Client: How does a binder grip a site where greasy side chains sit among charged ones and exposed loop backbone? The target is holo-[acyl-carrier-protein] synthase from Thermus thermophilus, and the binder is a nanobody.

Target: MIVALGADLVEIARVERLLSRHGERALRRLFHEEEVAYALARQNPFPSLAARLAAKEAFQKCWPESLSWKEVWVGMEGKRPALRFAPRIEARMAEEGLFAHLSLSHERSHALAVVVLEARARGGG

Starting nanobody: QLQLVESGGGLVQAGGSMRLSCAASRNVKIPGWGWHRQAPGKQRELVAKILFSATIYADSVKGRFTISRDNTKNTVYLQMNSLKVEDTAVYYCAALFEGSNPLYWGQGTQVTVSS

Consultant: It has to cover nonpolar surface while giving partners to the polar groups it takes from water. All structures and binding effects here are computed, not measured. Numbering is sequential along each chain, with no antibody scheme.

Client: Is p.Pro31Leu, in CDR1, neutral for binding?

Consultant: No, the predicted benefit is large. Proline touches only target Phe46, while leucine also reaches target Ser20, which gains hydrogen bonds from binder Lys29 and Glu98. A longer side chain and freer backbone may seat the loop better. This variant becomes the parent.

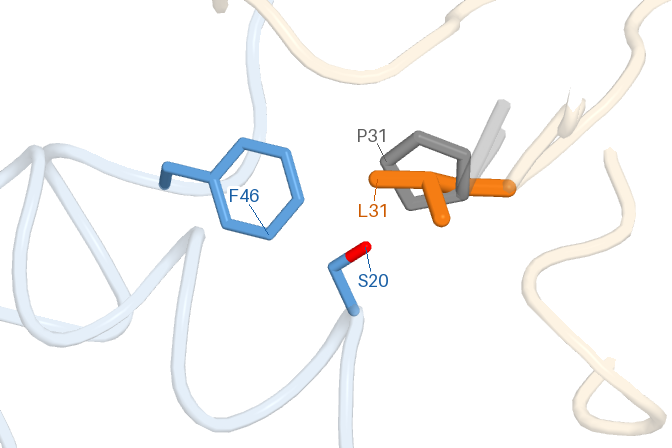
p.Pro31Leu beside target Ser20 and Phe46, with the old side chain gray, the new one orange and target residues blue. The close-ups each come from a single predicted structure, whose polar contacts are dashed; the text counts only contacts that most of the models share.

Client: True or false: p.Ile56Thr/p.Leu103Asn would outperform the parent.

Consultant: True, it is predicted to bind better and becomes the parent. In CDR2, Thr56 keeps target Leu40 but loses Ala37 and Ala41. In CDR3, Asn103 only grazes target Gln43, where leucine packed. Binder Leu31 gains target Leu19, but the contacts don't clearly explain the improvement.

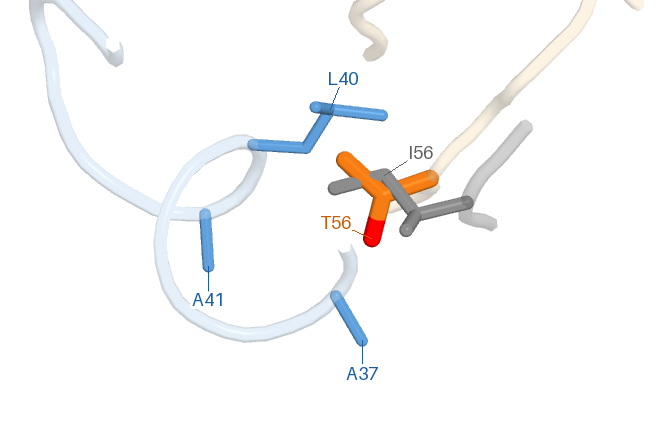
p.Ile56Thr with target Ala37, Leu40 and Ala41.

Client: Would p.Lys49Leu/p.Leu51Ile, in CDR2, disrupt binding?

Consultant: Yes, severely, in the prediction. Binder Leu49 still meets target Leu40 but cannot make lysine's hydrogen bonds to the backbone of target Arg42 and Gln43. Ile51 trades target Leu27 for Phe46. Either change could be costly.

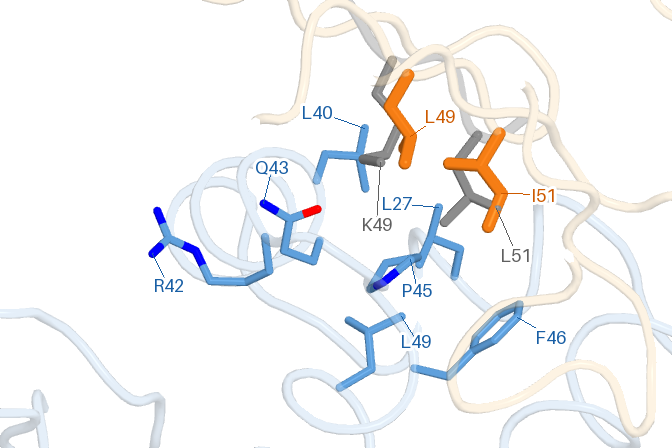
p.Lys49Leu/p.Leu51Ile near target Leu27, Leu40, Arg42, Gln43 and Phe46.

Client: Can you tell me whether p.Phe52Tyr/p.Ser53Ala damages the interface?

Consultant: Yes, predicted binding suffers greatly. In the parent's CDR2, Phe52 lies against target Leu19, Gly23, Glu24 and Leu27, and Ser53 hydrogen-bonds to that glutamate. The variant cannot be placed reliably, so it is unclear whether the added hydroxyl or the missing one matters more.

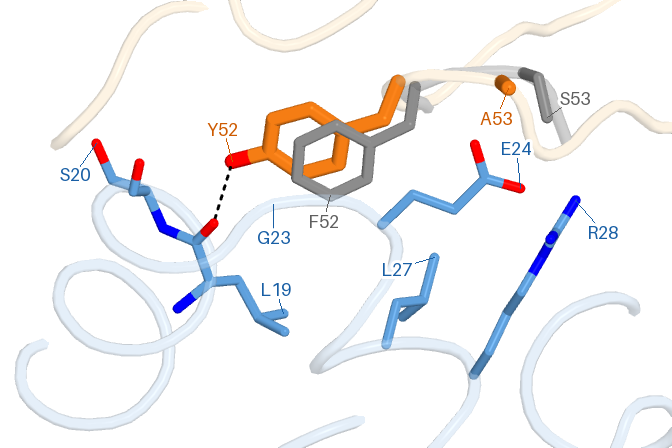
p.Phe52Tyr/p.Ser53Ala with target Leu19, Gly23, Glu24 and Leu27.

Client: Is p.Gly32Val/p.Thr56Leu a neutral change?

Consultant: No, it is predicted to help, and becomes the parent. Glycine had no steady contact, whereas Val32 rests on target Pro45 and Phe46. Leu56 covers target Ala41 as well as Leu40. Both plausibly bury more nonpolar surface, though their contributions cannot be separated.

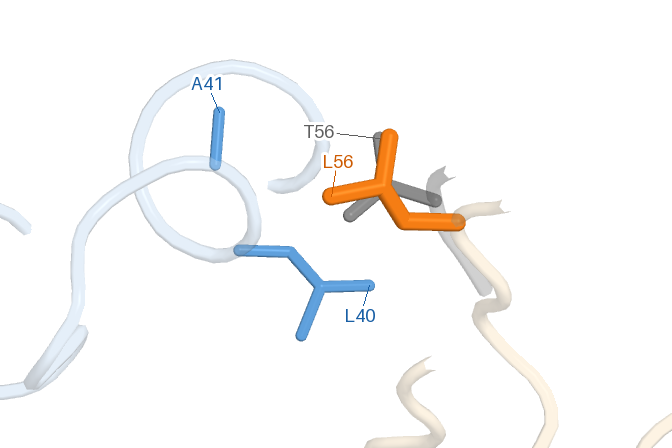
p.Thr56Leu beside target Leu40 and Ala41.

Client: True or false: p.Ser53Arg/p.Leu96Arg would beat the parent.

Consultant: False, they roughly tie in the prediction, so the parent stays. Arg53 replaces a hydrogen bond to target Glu24 with a salt bridge. In CDR3, Arg96 keeps target Asn44 and adds a bond to the Gln43 backbone. The cost of dehydrating and ordering arginines may cancel those gains.

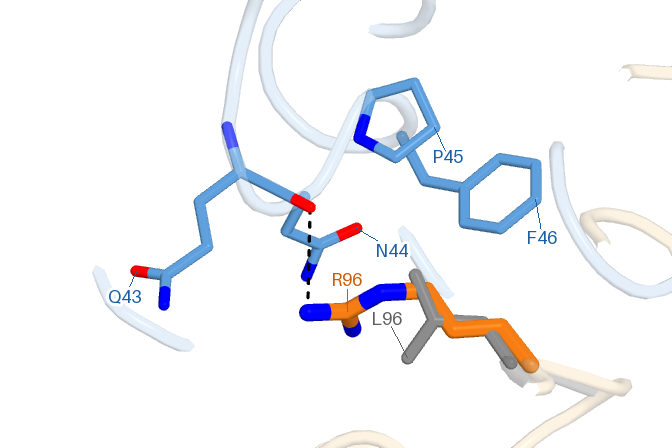
p.Leu96Arg with target Gln43, Asn44, Pro45 and Phe46.

Client: Would p.Leu56Met disrupt binding?

Consultant: No, modelled binding looks undisturbed. Methionine covers the same target residues, Leu40 and Ala41, so this patch seems to accept either greasy side chain. Leucine stays.

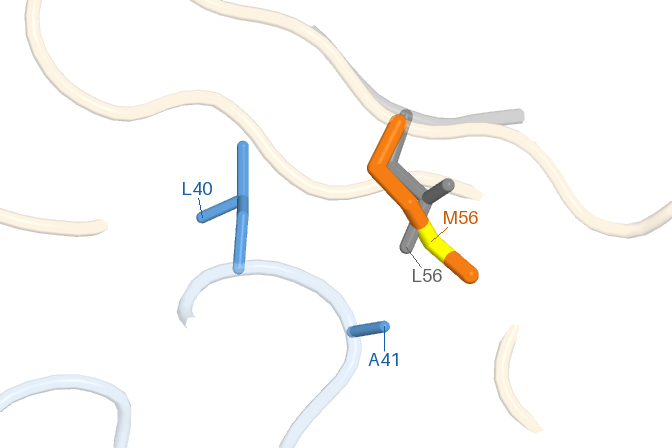
p.Leu56Met beside target Leu40 and Ala41.

Client: Does p.Phe52Asp/p.Asn101Thr damage the interface?

Consultant: Yes, binding is expected to suffer. Asp52 loses target Leu19 and Gly23 and puts a negative charge beside Glu24, which may repel it. Binder Ser53 loses its bond to that glutamate, and Thr101, in CDR3, only brushes target Asn44, where asparagine made a hydrogen bond.

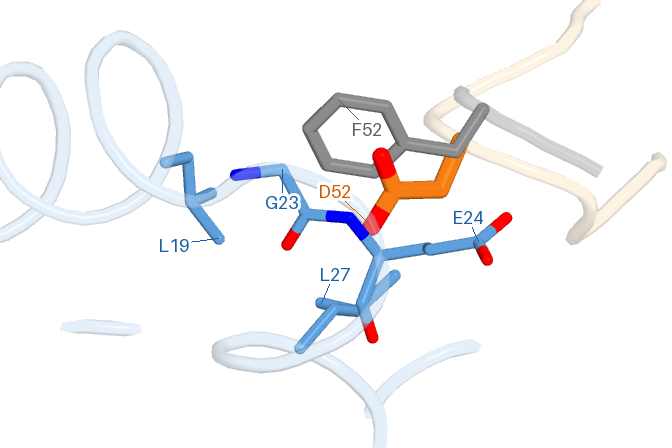
p.Phe52Asp with target Leu19, Gly23, Glu24 and Leu27.

Client: Is p.Lys49Met neutral?

Consultant: No, it is predicted to be detrimental. Methionine preserves the packing against target Leu40 but loses the hydrogen bonds to the backbone of Leu40 and Arg42. The side chains are similar in size, which suggests that lysine's value lies in the amino group it offers to backbone carbonyls.

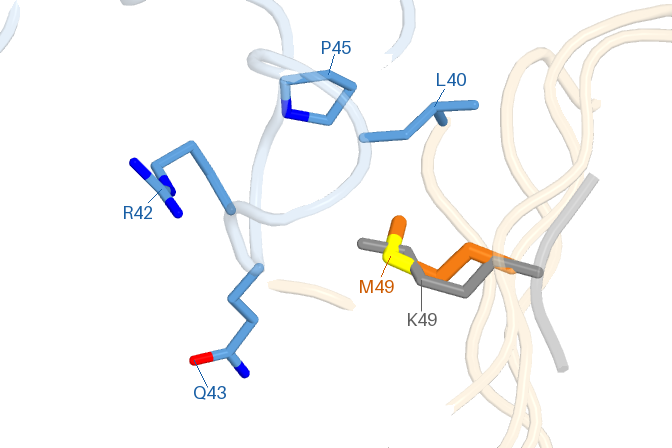
p.Lys49Met near target Leu40, Arg42, Gln43 and Pro45.

Client: True or false: p.Phe52Ala/p.Glu98Leu would outperform the parent.

Consultant: False, it is predicted to underperform. Ala52 retains only target Glu24, while Leu98, in CDR3, lies against target Glu16 and Arg17 as glutamate did. The missing ring is the likelier cause, though this pair doesn't isolate it.

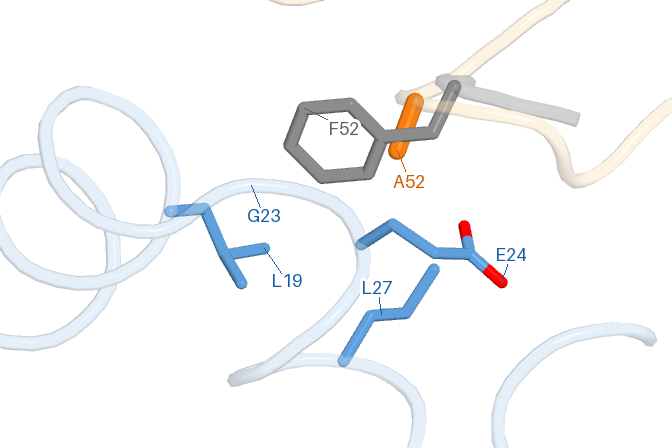
p.Phe52Ala with target Leu19, Gly23, Glu24 and Leu27.

Client: Would p.Thr55Ile/p.Glu98Gly disrupt binding?

Consultant: Yes, computed binding weakens. Binder position 55 hardly reaches target Leu40 either way. Gly98 gives up the packing against target Glu16 and Arg17 and may loosen CDR3, where Asn101 loses its bond to target Asn44.

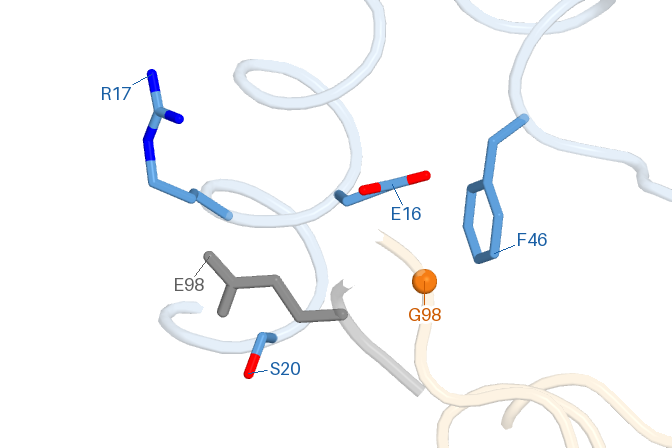
p.Glu98Gly near target Glu16, Arg17, Ser20 and Phe46.

Client: Can you tell me whether p.Val32Trp harms the interface?

Consultant: Yes, predicted binding suffers badly. Tryptophan keeps target Pro45 but loses Phe46, and binder Leu31, Leu96 and Glu98 also shed contacts. The ring is probably too bulky for the space valine fills.

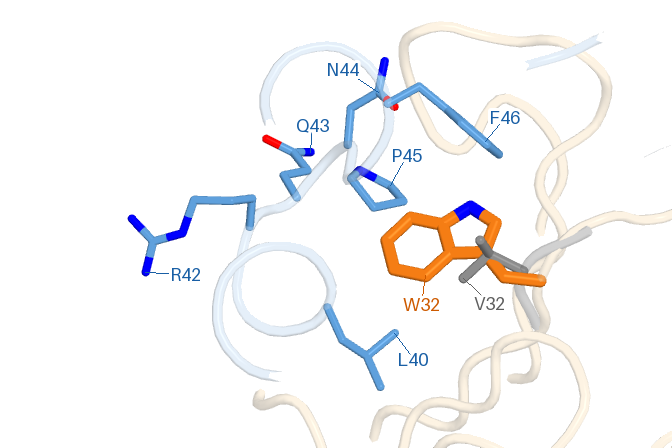
p.Val32Trp near target Leu40, Asn44, Pro45 and Phe46.

Client: Is p.Val32Met/p.Leu51Tyr neutral for binding?

Consultant: No, the predicted loss is large. Met32 leaves target Pro45 and Phe46 for Leu40. Tyr51 keeps target Leu27 and adds target Leu40, Phe46 and Leu49, but binder Leu96 and Asn101 lose target Asn44. The added bulk may displace CDR3, so a residue touching more need not help.

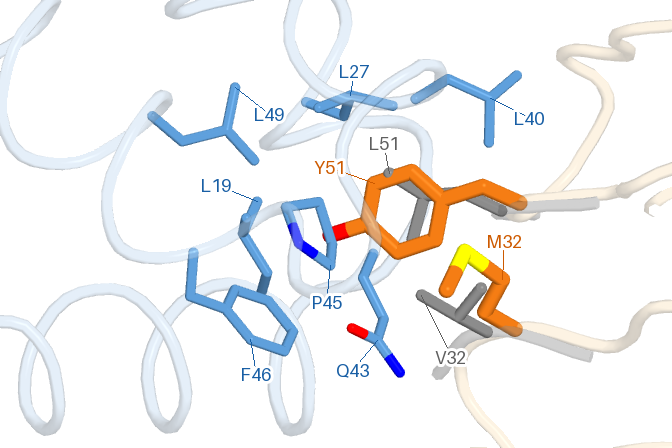
p.Val32Met/p.Leu51Tyr with target Leu27, Leu40, Pro45, Phe46 and Leu49.

Client: True or false: p.Asn101Thr alone would beat the parent.

Consultant: False, a tie is predicted, and the parent stays. Threonine also hydrogen-bonds to target Asn44. That points to aspartate as the main problem in p.Phe52Asp/p.Asn101Thr.

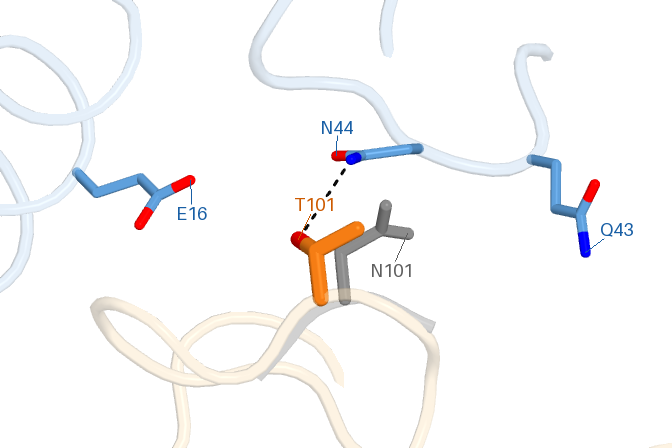
p.Asn101Thr near target Glu16, Gln43 and Asn44.

Client: Would p.Phe52Lys/p.Thr55Tyr disrupt binding?

Consultant: Yes, modelled binding drops sharply. Lys52 hydrogen-bonds to the backbone of target Leu19 and His22 but loses Gly23, and binder Ser53 loses its bond to target Glu24. Tyr55 stays at the fringe. The new bonds apparently cannot replace a flat nonpolar ring, though tyrosine may share the blame.

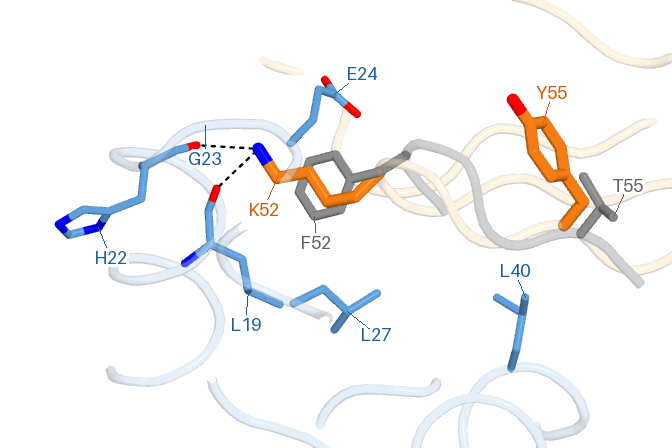
p.Phe52Lys/p.Thr55Tyr with target Leu19, His22, Gly23, Glu24, Leu27 and Leu40.

Client: Does p.Leu31Val/p.Thr55Met damage the interface?

Consultant: Yes, binding is expected to suffer. Val31 still touches target Leu19, Ser20 and Phe46, and Met55 remains marginal, but binder Val32 loses target Phe46. The shorter, branched residue at 31 may shift CDR1, although the pair leaves that uncertain.

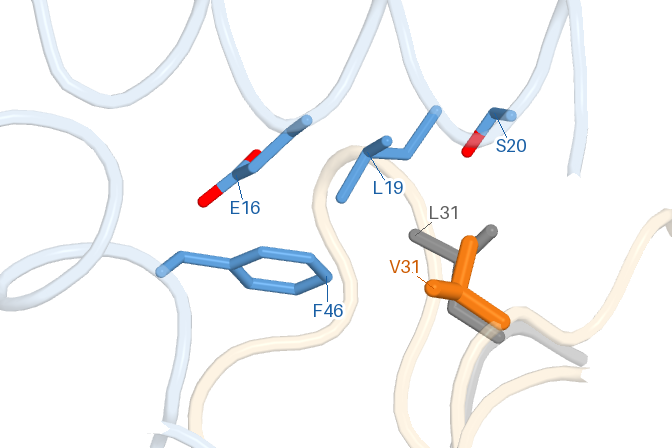
p.Leu31Val near target Glu16, Leu19, Ser20 and Phe46.

Client: Is p.Asn101Ser a neutral mutation?

Consultant: Yes, it is predicted to be neutral, and asparagine stays. Serine keeps the hydrogen bond to target Asn44, as threonine does, so a small polar side chain seems sufficient.

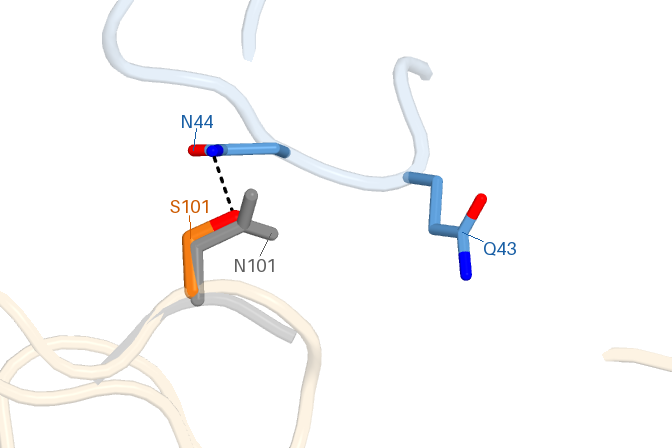
p.Asn101Ser beside target Gln43 and Asn44.

Client: True or false: p.Phe52Pro/p.Asn101Thr would outperform the parent.

Consultant: False, it is predicted to do far worse. No trustworthy arrangement emerges from which to read contacts. Since p.Asn101Thr alone is neutral, proline is the likely cause, removing the aromatic ring and constraining the CDR2 backbone.

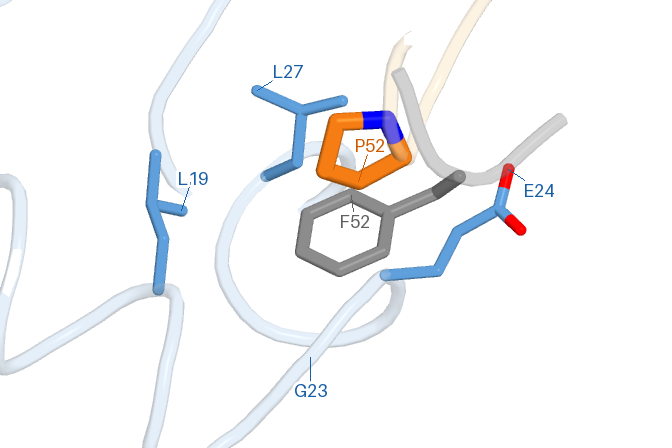
p.Phe52Pro, laid onto the parent's pose, with target Leu19, Gly23, Glu24 and Leu27.

Client: Which design comes out best?

Consultant: The one carrying p.Pro31Leu/p.Gly32Val/p.Ile56Leu/p.Leu103Asn relative to the start. Its predicted binding is far better, and its interface is modelled with confidence.

Final sequence: QLQLVESGGGLVQAGGSMRLSCAASRNVKILVWGWHRQAPGKQRELVAKILFSATLYADSVKGRFTISRDNTKNTVYLQMNSLKVEDTAVYYCAALFEGSNPNYWGQGTQVTVSS

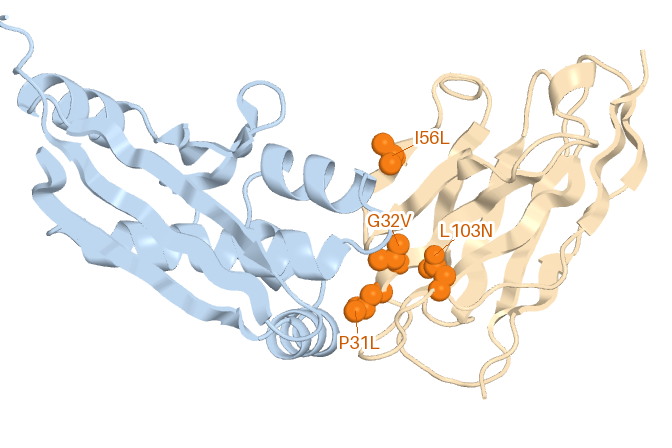
The whole final complex, with the target pale blue, the binder pale orange and side chains that differ from the start as orange spheres.

Client: So what does this target want from a binder?

Consultant: The predictions favor nonpolar side chains of the right size: binder Leu31 against target Leu19, Ser20 and Phe46; a compact Val32 on target Pro45 and Phe46; Leu51 on target Leu27; and Phe52 across target Leu19, Gly23, Glu24 and Leu27. Leucine or methionine at 56 suits target Leu40 and Ala41.

Around these, they favor binder Lys49 bonding to the target's backbone and a small polar residue at 101 for target Asn44. The best design also pairs Ser53 with target Glu24, rests Glu98 on target Glu16 and Arg17, and bonds the Gly99 backbone to target Glu16.

They disfavor bulk at binder position 32 and losing the amino group at 49. Every variant that replaces Phe52 or Leu51 also fares worse, though each carries a second mutation. Extra salt bridges or hydrogen bonds bring no assured gain in predicted binding, especially when existing packing is given up for them.